# Nanobody mutations against a cyclic nucleotide-binding protein

The target is a cyclic nucleotide-binding domain-containing protein from Intrasporangium sp.

Target sequence: MTLRAFLRDDDLFSDVPDDLLDTIIERGSEQQVPSGRELVRQDQSGGGLHVLLDGSADVMINGKQVATLGPGDYFGEMSLIDKAPHSATVVSGPAGVKTFILSPATFQGLLDLSPHCDRVALKILTRRVRRLEEAARNTTA

Starting nanobody, numbered sequentially along the chain: DVQLQESGGGLVQAGGSLRLSCAASGSALTDYTVGWWRQAPGKEREFVARITPAGRKLLADSVKGRFTISIDSAENTLALQMNRLKPEDTAVYYCFARDVIQYWGQGTQVTVSS

Computed backbone of the complex, before any changes:
Amino acid sequence: MTLRAFLRDDDLFSDVPDDLLDTIIERGSEQQVPSGRELVRQDQSGGGLHVLLDGSADVMINGKQVATLGPGDYFGEMSLIDKAPHSATVVSGPAGVKTFILSPATFQGLLDLSPHCDRVALKILTRRVRRLEEAARNTTA
Amino acid sequence: DVQLQESGGGLVQAGGSLRLSCAASGSALTDYTVGWWRQAPGKEREFVARITPAGRKLLADSVKGRFTISIDSAENTLALQMNRLKPEDTAVYYCFARDVIQYWGQGTQVTVSS
């Protein structure tokens, strides 16, 4: 699957016009990360949005693995919205991981070019709200 | 919390089909990212397919066009239809559900003989 096709199938970018999507791809970057590397660290900020293209990554909260991310998953998306600390550490998996990265600075520049990037930001916020609602439902008494 | 139980694994000849099911209790699957990973002996775990709460499906390139993933929300079950099976598809298949925390089933063995 090409990067363009991959991002088009991703829920965050599905409404982005083709020319803007091509600009996002041009200004973002792909990275191959060997096994065992921290992609973001809990309680730190920054780093931008990471979309997993291949391989896996492990989500760690307070040193405990709580999830495994695969192709099509993303993390660090709140870096595009605010500078709040990450709630988890994300570590590349046993075979490494290939990611697409969109920095906060690059995203801010894209907002100045097109209101369609506002819809990406809204989708990020909507998914955050959904995750908080799911966490509240799963919290023990 | 959600509890997951796979079924439908077994032995099948190359070119054949199997349908895996993952029954969930405790919470609705439609509230989670749900899907399948597999692990062959001596190999790293491999992503197979997933569905997001928004209903977006993603399949690994190795199974795209052969496998189909779906949810039956009335039965609260996740399904993986596997067609044109190859010996390379031999693995233990694990269903998962994830919100913040990822929940796993116990796995079901799929063996494809030539």

All structures and binding changes here are computational predictions, not experimental observations.

1. Problem: Is the D31N variant, altered in CDR1, predicted to outperform the starting nanobody at binding? Solution: No, it underperforms. Binder D31 forms a salt bridge with target R137, whereas the variant cannot be placed reliably on the target. Losing that charge pair may be the cost in this setting. The starting nanobody remains the running best.

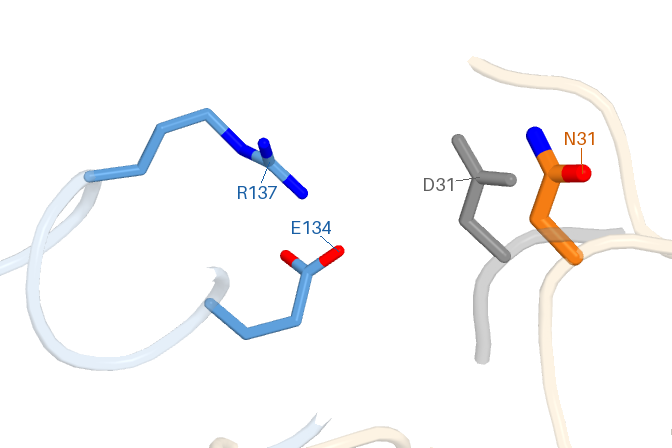
D31N, with the old side chain in gray, the new one in orange, and target E134 and R137 in blue. These views use one predicted model apiece and draw its polar contacts as dashes; the description keeps to bonds found in a majority of the models.

2. Problem: True or false: relative to the running best, I101Y in CDR3 is predicted to favor binding. Solution: True. Isoleucine only grazes target V66, while tyrosine packs against it. The larger ring probably reaches this hydrophobic side chain more easily. I101Y is carried forward.

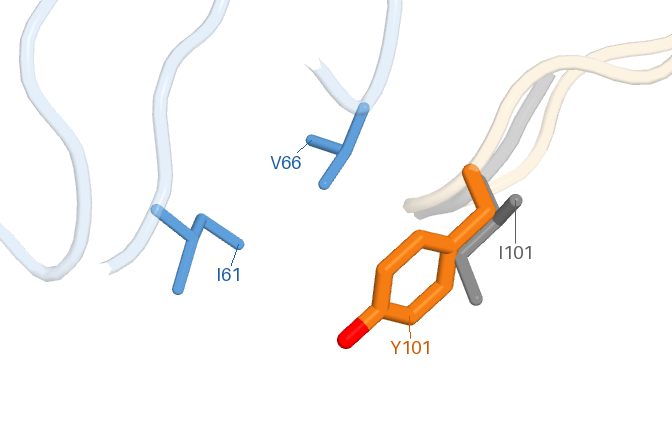
I101Y beside target I61 and V66.

3. Problem: The claim is that the D31T variant and the running best have about equal predicted binding. True or false? Solution: False; the variant is predicted to bind far worse. Binder D31 now lies near the like-charged target E134. Threonine would remove that repulsion, yet it yields no dependable pose, so the contacts leave the loss unexplained. D31 stays.

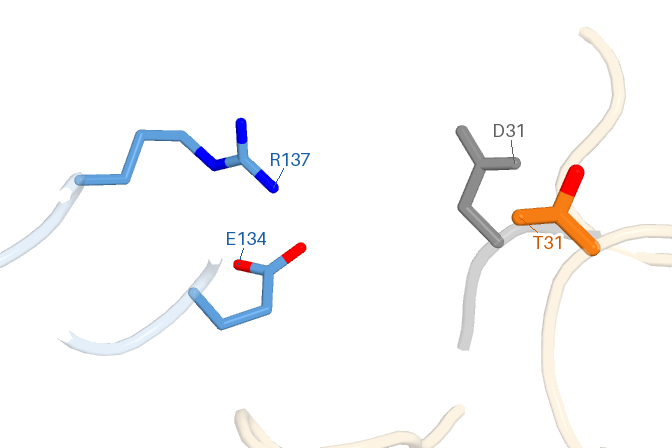
D31T with target E134 and R137.

4. Problem: Sort A54E in CDR2 into one of three predicted bins: stronger binder, weaker binder, or no change. Solution: No change. Alanine makes scant contact with target D11. Glutamate gains a salt bridge to target R130 but brings negative charge near D11, and the two effects may cancel. The mutation is not kept.

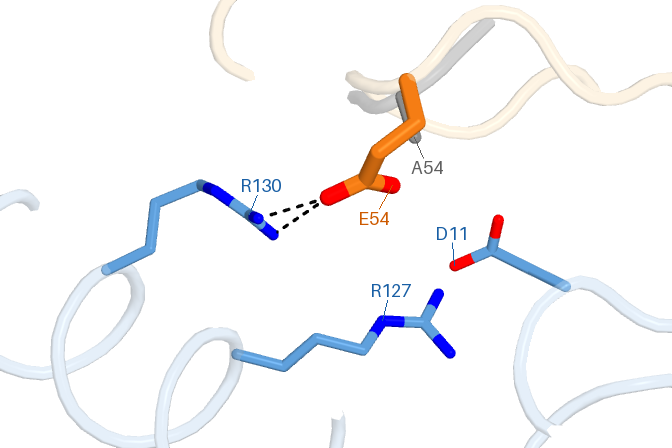
A54E among target D11, R127 and R130.

5. Problem: Classify the predicted effect of R56K, in CDR2, on binding as increased, decreased, or unchanged. Solution: Unchanged. Arginine packs and forms a salt bridge with target D11, and hydrogen-bonds to target S14. Lysine instead rests against target D9, while binder L58 gains contact with target M1. The new contacts may offset those lost. R56 stays.

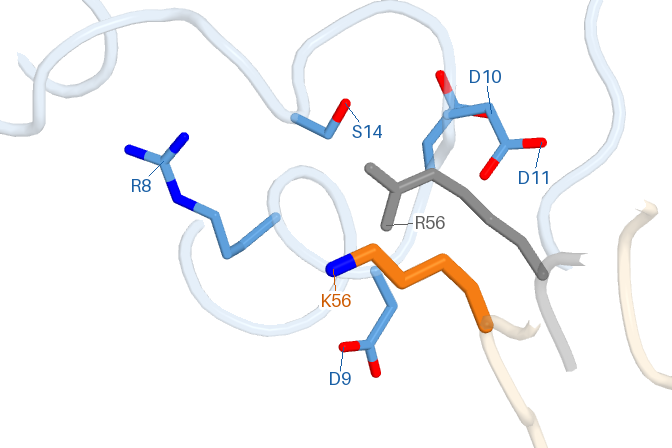
R56K near target D9, D11 and S14.

6. Problem: Is the Y101E variant expected to outperform the running best at binding? Solution: No, it underperforms by a wide margin. Tyrosine packs against target V66, and with glutamate no reliable pose emerges. A charged carboxylate is probably a poor partner for this nonpolar spot. Y101 stays.

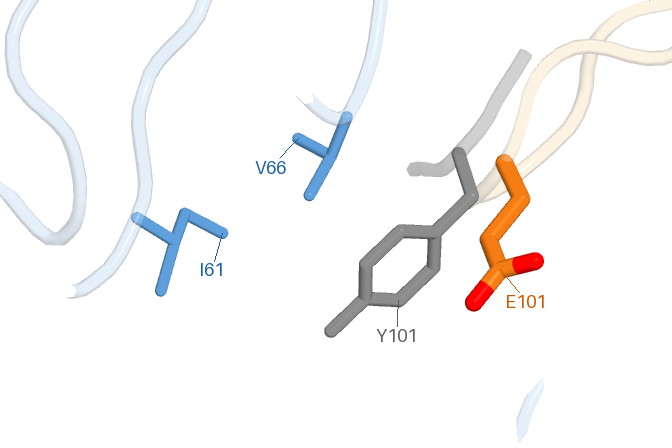
Y101E with target I61 and V66.

7. Problem: True or false: relative to the running best, Y32R in CDR1 would favor modelled binding. Solution: False; it would be essentially unaffected. A hydrogen bond to target N138 gives way to a salt bridge with target E134. Binder L58 also gains contact with target M1, and binder V100 a backbone hydrogen bond to E134. These additions bring no clear benefit, and Y32R is set aside.

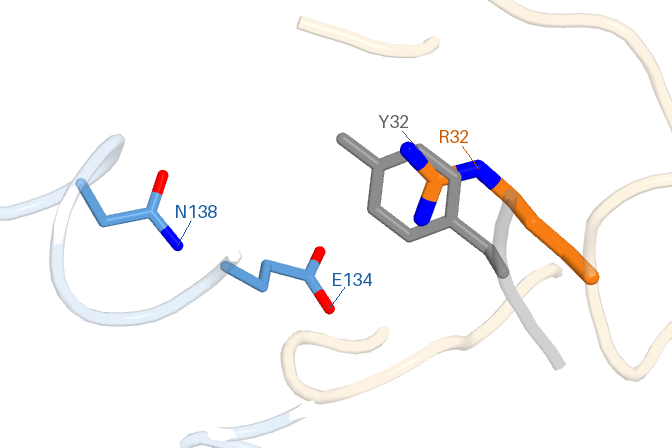
Y32R beside target E134 and N138.

8. Problem: The claim is that a variant combining Y32T, A54E and R56F matches the running best in predicted binding. True or false? Solution: False; the variant is predicted to bind better. Binder T32 packs against target E134, replacing tyrosine's hydrogen bond to target N138. Binder E54, though close to target D11, forms salt bridges with both target R127 and R130. Binder F56 lies against target D11 and S14 without arginine's polar bonds. Elsewhere, binder V2 and D99 gain packing with target N138 and E134 respectively, and binder T52 loses contact with D11. Since A54E alone is neutral, the mutations may depend on one another. All three are carried forward.

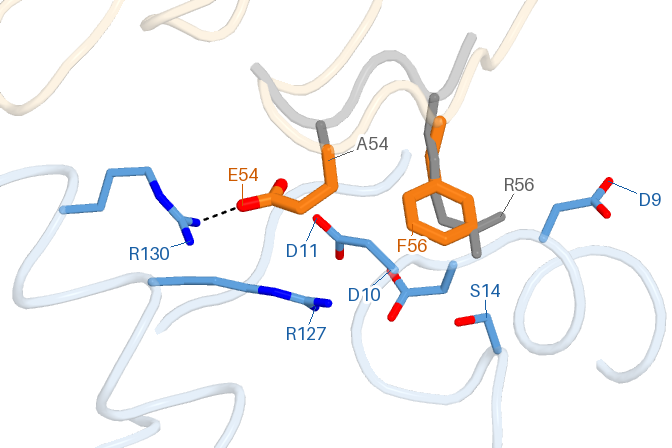
R56F and A54E with target D11, S14, R127 and R130.

9. Problem: Sort D31N, made on this running best, by its prediction: stronger binder, weaker binder, or no change. Solution: Stronger binder, by a large margin. Here binder D31 presses against the like-charged target E134, and asparagine keeps the packing without the charge. Unlike in trial 1, there is no salt bridge to target R137 to lose, which may explain the reversal. Given the loss with D31T, the benefit probably depends on shape and surroundings as well as neutrality. D31N is carried forward.

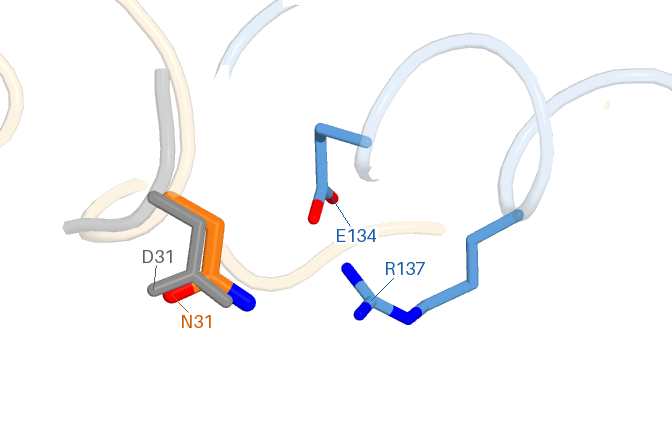
D31N with target E134 and R137.

10. Problem: Classify predicted binding after S27D (CDR1), F56I and Y103L (CDR3) as increased, decreased, or unchanged. Solution: Decreased, sharply. In the running best, binder S27 hydrogen-bonds to target E134 and N138, binder F56 packs against target D11 and S14, and binder Y103 brushes N138. The variant has no trustworthy pose. Aspartate may repel E134, but no single mutation can be blamed, and none is kept.

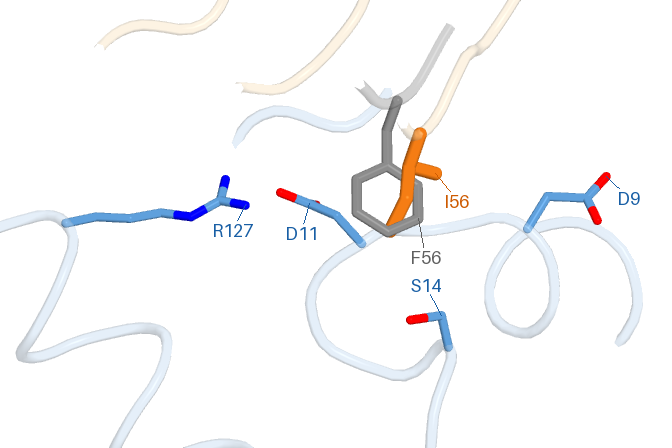
F56I with target D9, D11, S14 and R127.

11. Problem: Does the variant with E54G, F56R and Y101V outperform the running best in computed binding? Solution: No, it greatly underperforms. The mutations remove the glutamate that pairs with target R127 and R130, the ring against target D11 and S14, and the ring against target V66 and A135. No convincing complex results, and the three effects cannot be separated. The running best stands.

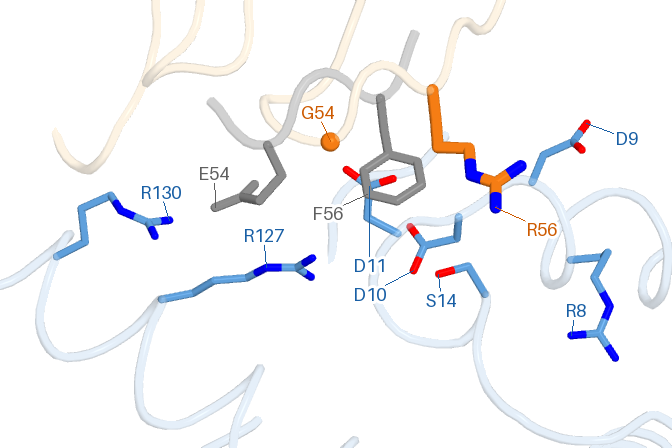
F56R and E54G with target D11, S14, R127 and R130.

12. Problem: True or false: relative to the running best, Y101I is expected to favor binding. Solution: False; it is expected to disfavor binding. Tyrosine contacts both target V66 and A135, whereas isoleucine only skims V66. This mirrors trial 2 and suggests that the ring's reach matters. Y101 stays.

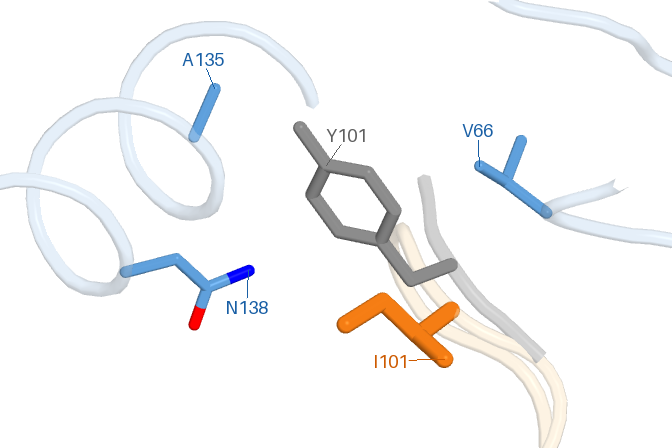
Y101I near target V66, A135 and N138.

13. Problem: The claim is that N31D, T32Y and E54G together leave predicted binding about equal to that of the running best. True or false? Solution: False; predicted binding is far worse. None of the three new residues holds a stable contact, so their predecessors' packing against target E134 and salt bridges to target R127 and R130 disappear. Binder V2 also loses target N138, and binder S27 loses both hydrogen bonds, suggesting that this side of the interface loosens. The variant is dropped.

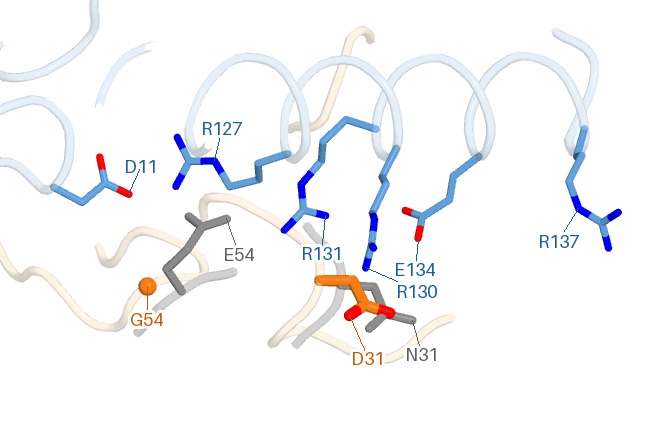
E54G and N31D with target R127, R130, E134 and R137.

14. Problem: Sort the combination of E54G, F56R and Y101I into a predicted bin: stronger binder, weaker binder, or no change. Solution: Much weaker binder. Binder R56 regains its salt bridge to target D11 and hydrogen-bonds to the backbone of target D9. However, glycine cannot pair with target R127 and R130, and isoleucine hardly reaches target V66. Binder V2 loses target N138, and binder R45 loses its polar bonds to target D58 and T68. Arginine's gains apparently cannot cover these losses, and nothing is kept.

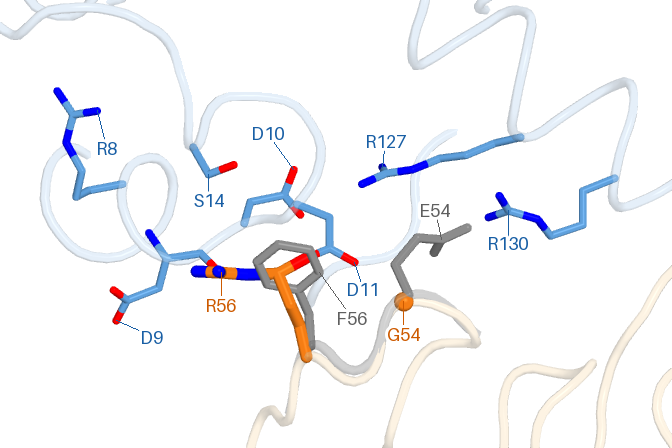
F56R and E54G among target D9, D11, R127 and R130.

15. Problem: Classify the computed effect of E54A on binding as increased, decreased, or unchanged. Solution: Decreased, greatly. Alanine cannot form glutamate's salt bridges with target R127 and R130, and the variant's placement becomes uncertain. This single mutation shows that binder E54 matters here. Its neutral result in trial 4 may reflect its reaching only one arginine there. E54 stays.

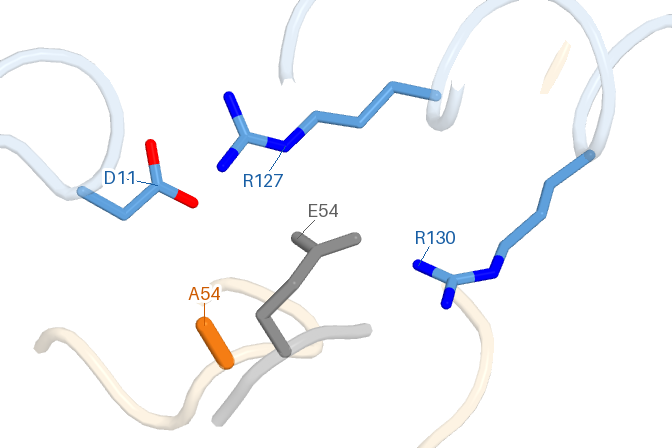
E54A with target D11, R127 and R130.

16. Problem: Is the variant with S27H, R98E (CDR3) and Y101K predicted to outperform the running best at binding? Solution: No, it falls far short. Binder R98 forms a salt bridge with target D73, packs against target A67 and L69, and hydrogen-bonds to the backbone of target T68. Glutamate would plausibly repel D73. The serine bonded to target E134 and N138 and the tyrosine against target V66 and A135 are also replaced, and without a reliable pose the cause stays uncertain. The variant is dropped.

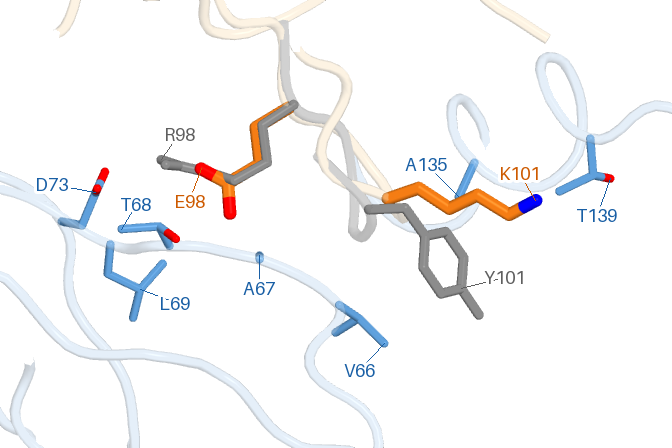
R98E and Y101K, laid onto the earlier design's pose, with target V66, T68, D73 and A135.

The best design overall comes from trial 9. It carries D31N, Y32T, A54E, R56F and I101Y, has a confidently modelled interface, and is predicted to bind far better than the starting nanobody.

Final sequence: DVQLQESGGGLVQAGGSLRLSCAASGSALTNTTVGWWRQAPGKEREFVARITPEGFKLLADSVKGRFTISIDSAENTLALQMNRLKPEDTAVYYCFARDVYQYWGQGTQVTVSS

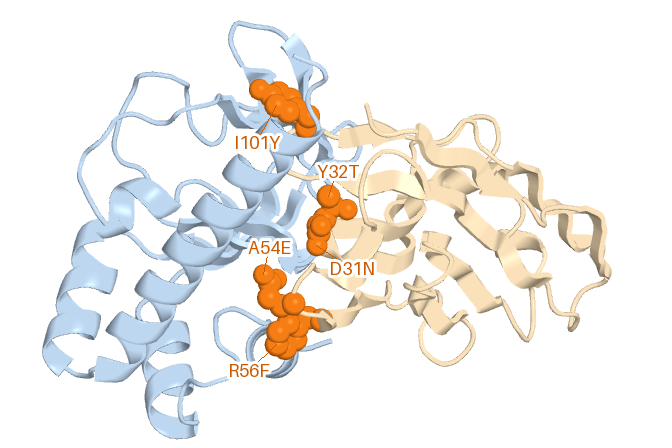
The final complex, with the target in pale blue, the binder in pale orange, and side chains that differ from the start as orange spheres.

The predictions favor a binder that engages both the target's strands and its helix spanning R127 to N138. On the strands, binder R98 and R45 supply positive charges for target D73 and D58, while binder Q102 pairs backbones with target V66. Binder W37, F47 and L58 add bulky, largely nonpolar packing around target T68 to P71. These roles rest on modelled contacts, since none of these positions is mutated alone.

Along the helix, the favored binder has glutamate at 54 for target R127 and R130, together with T32 and F56, whose separate contributions are unresolved. Its small, neutral, polar S27, N31 and T32 surround target E134, its V100 packs against the helix, and its aromatic Y101 spans target V66 and A135.

In this setting, the predictions argue against isoleucine or glutamate at binder position 101, removing the carboxylate at 54, and returning aspartate to 31. Positions 31 and 54 respond differently as the rest of the binder changes, so a mutation is worth retesting on a new running best.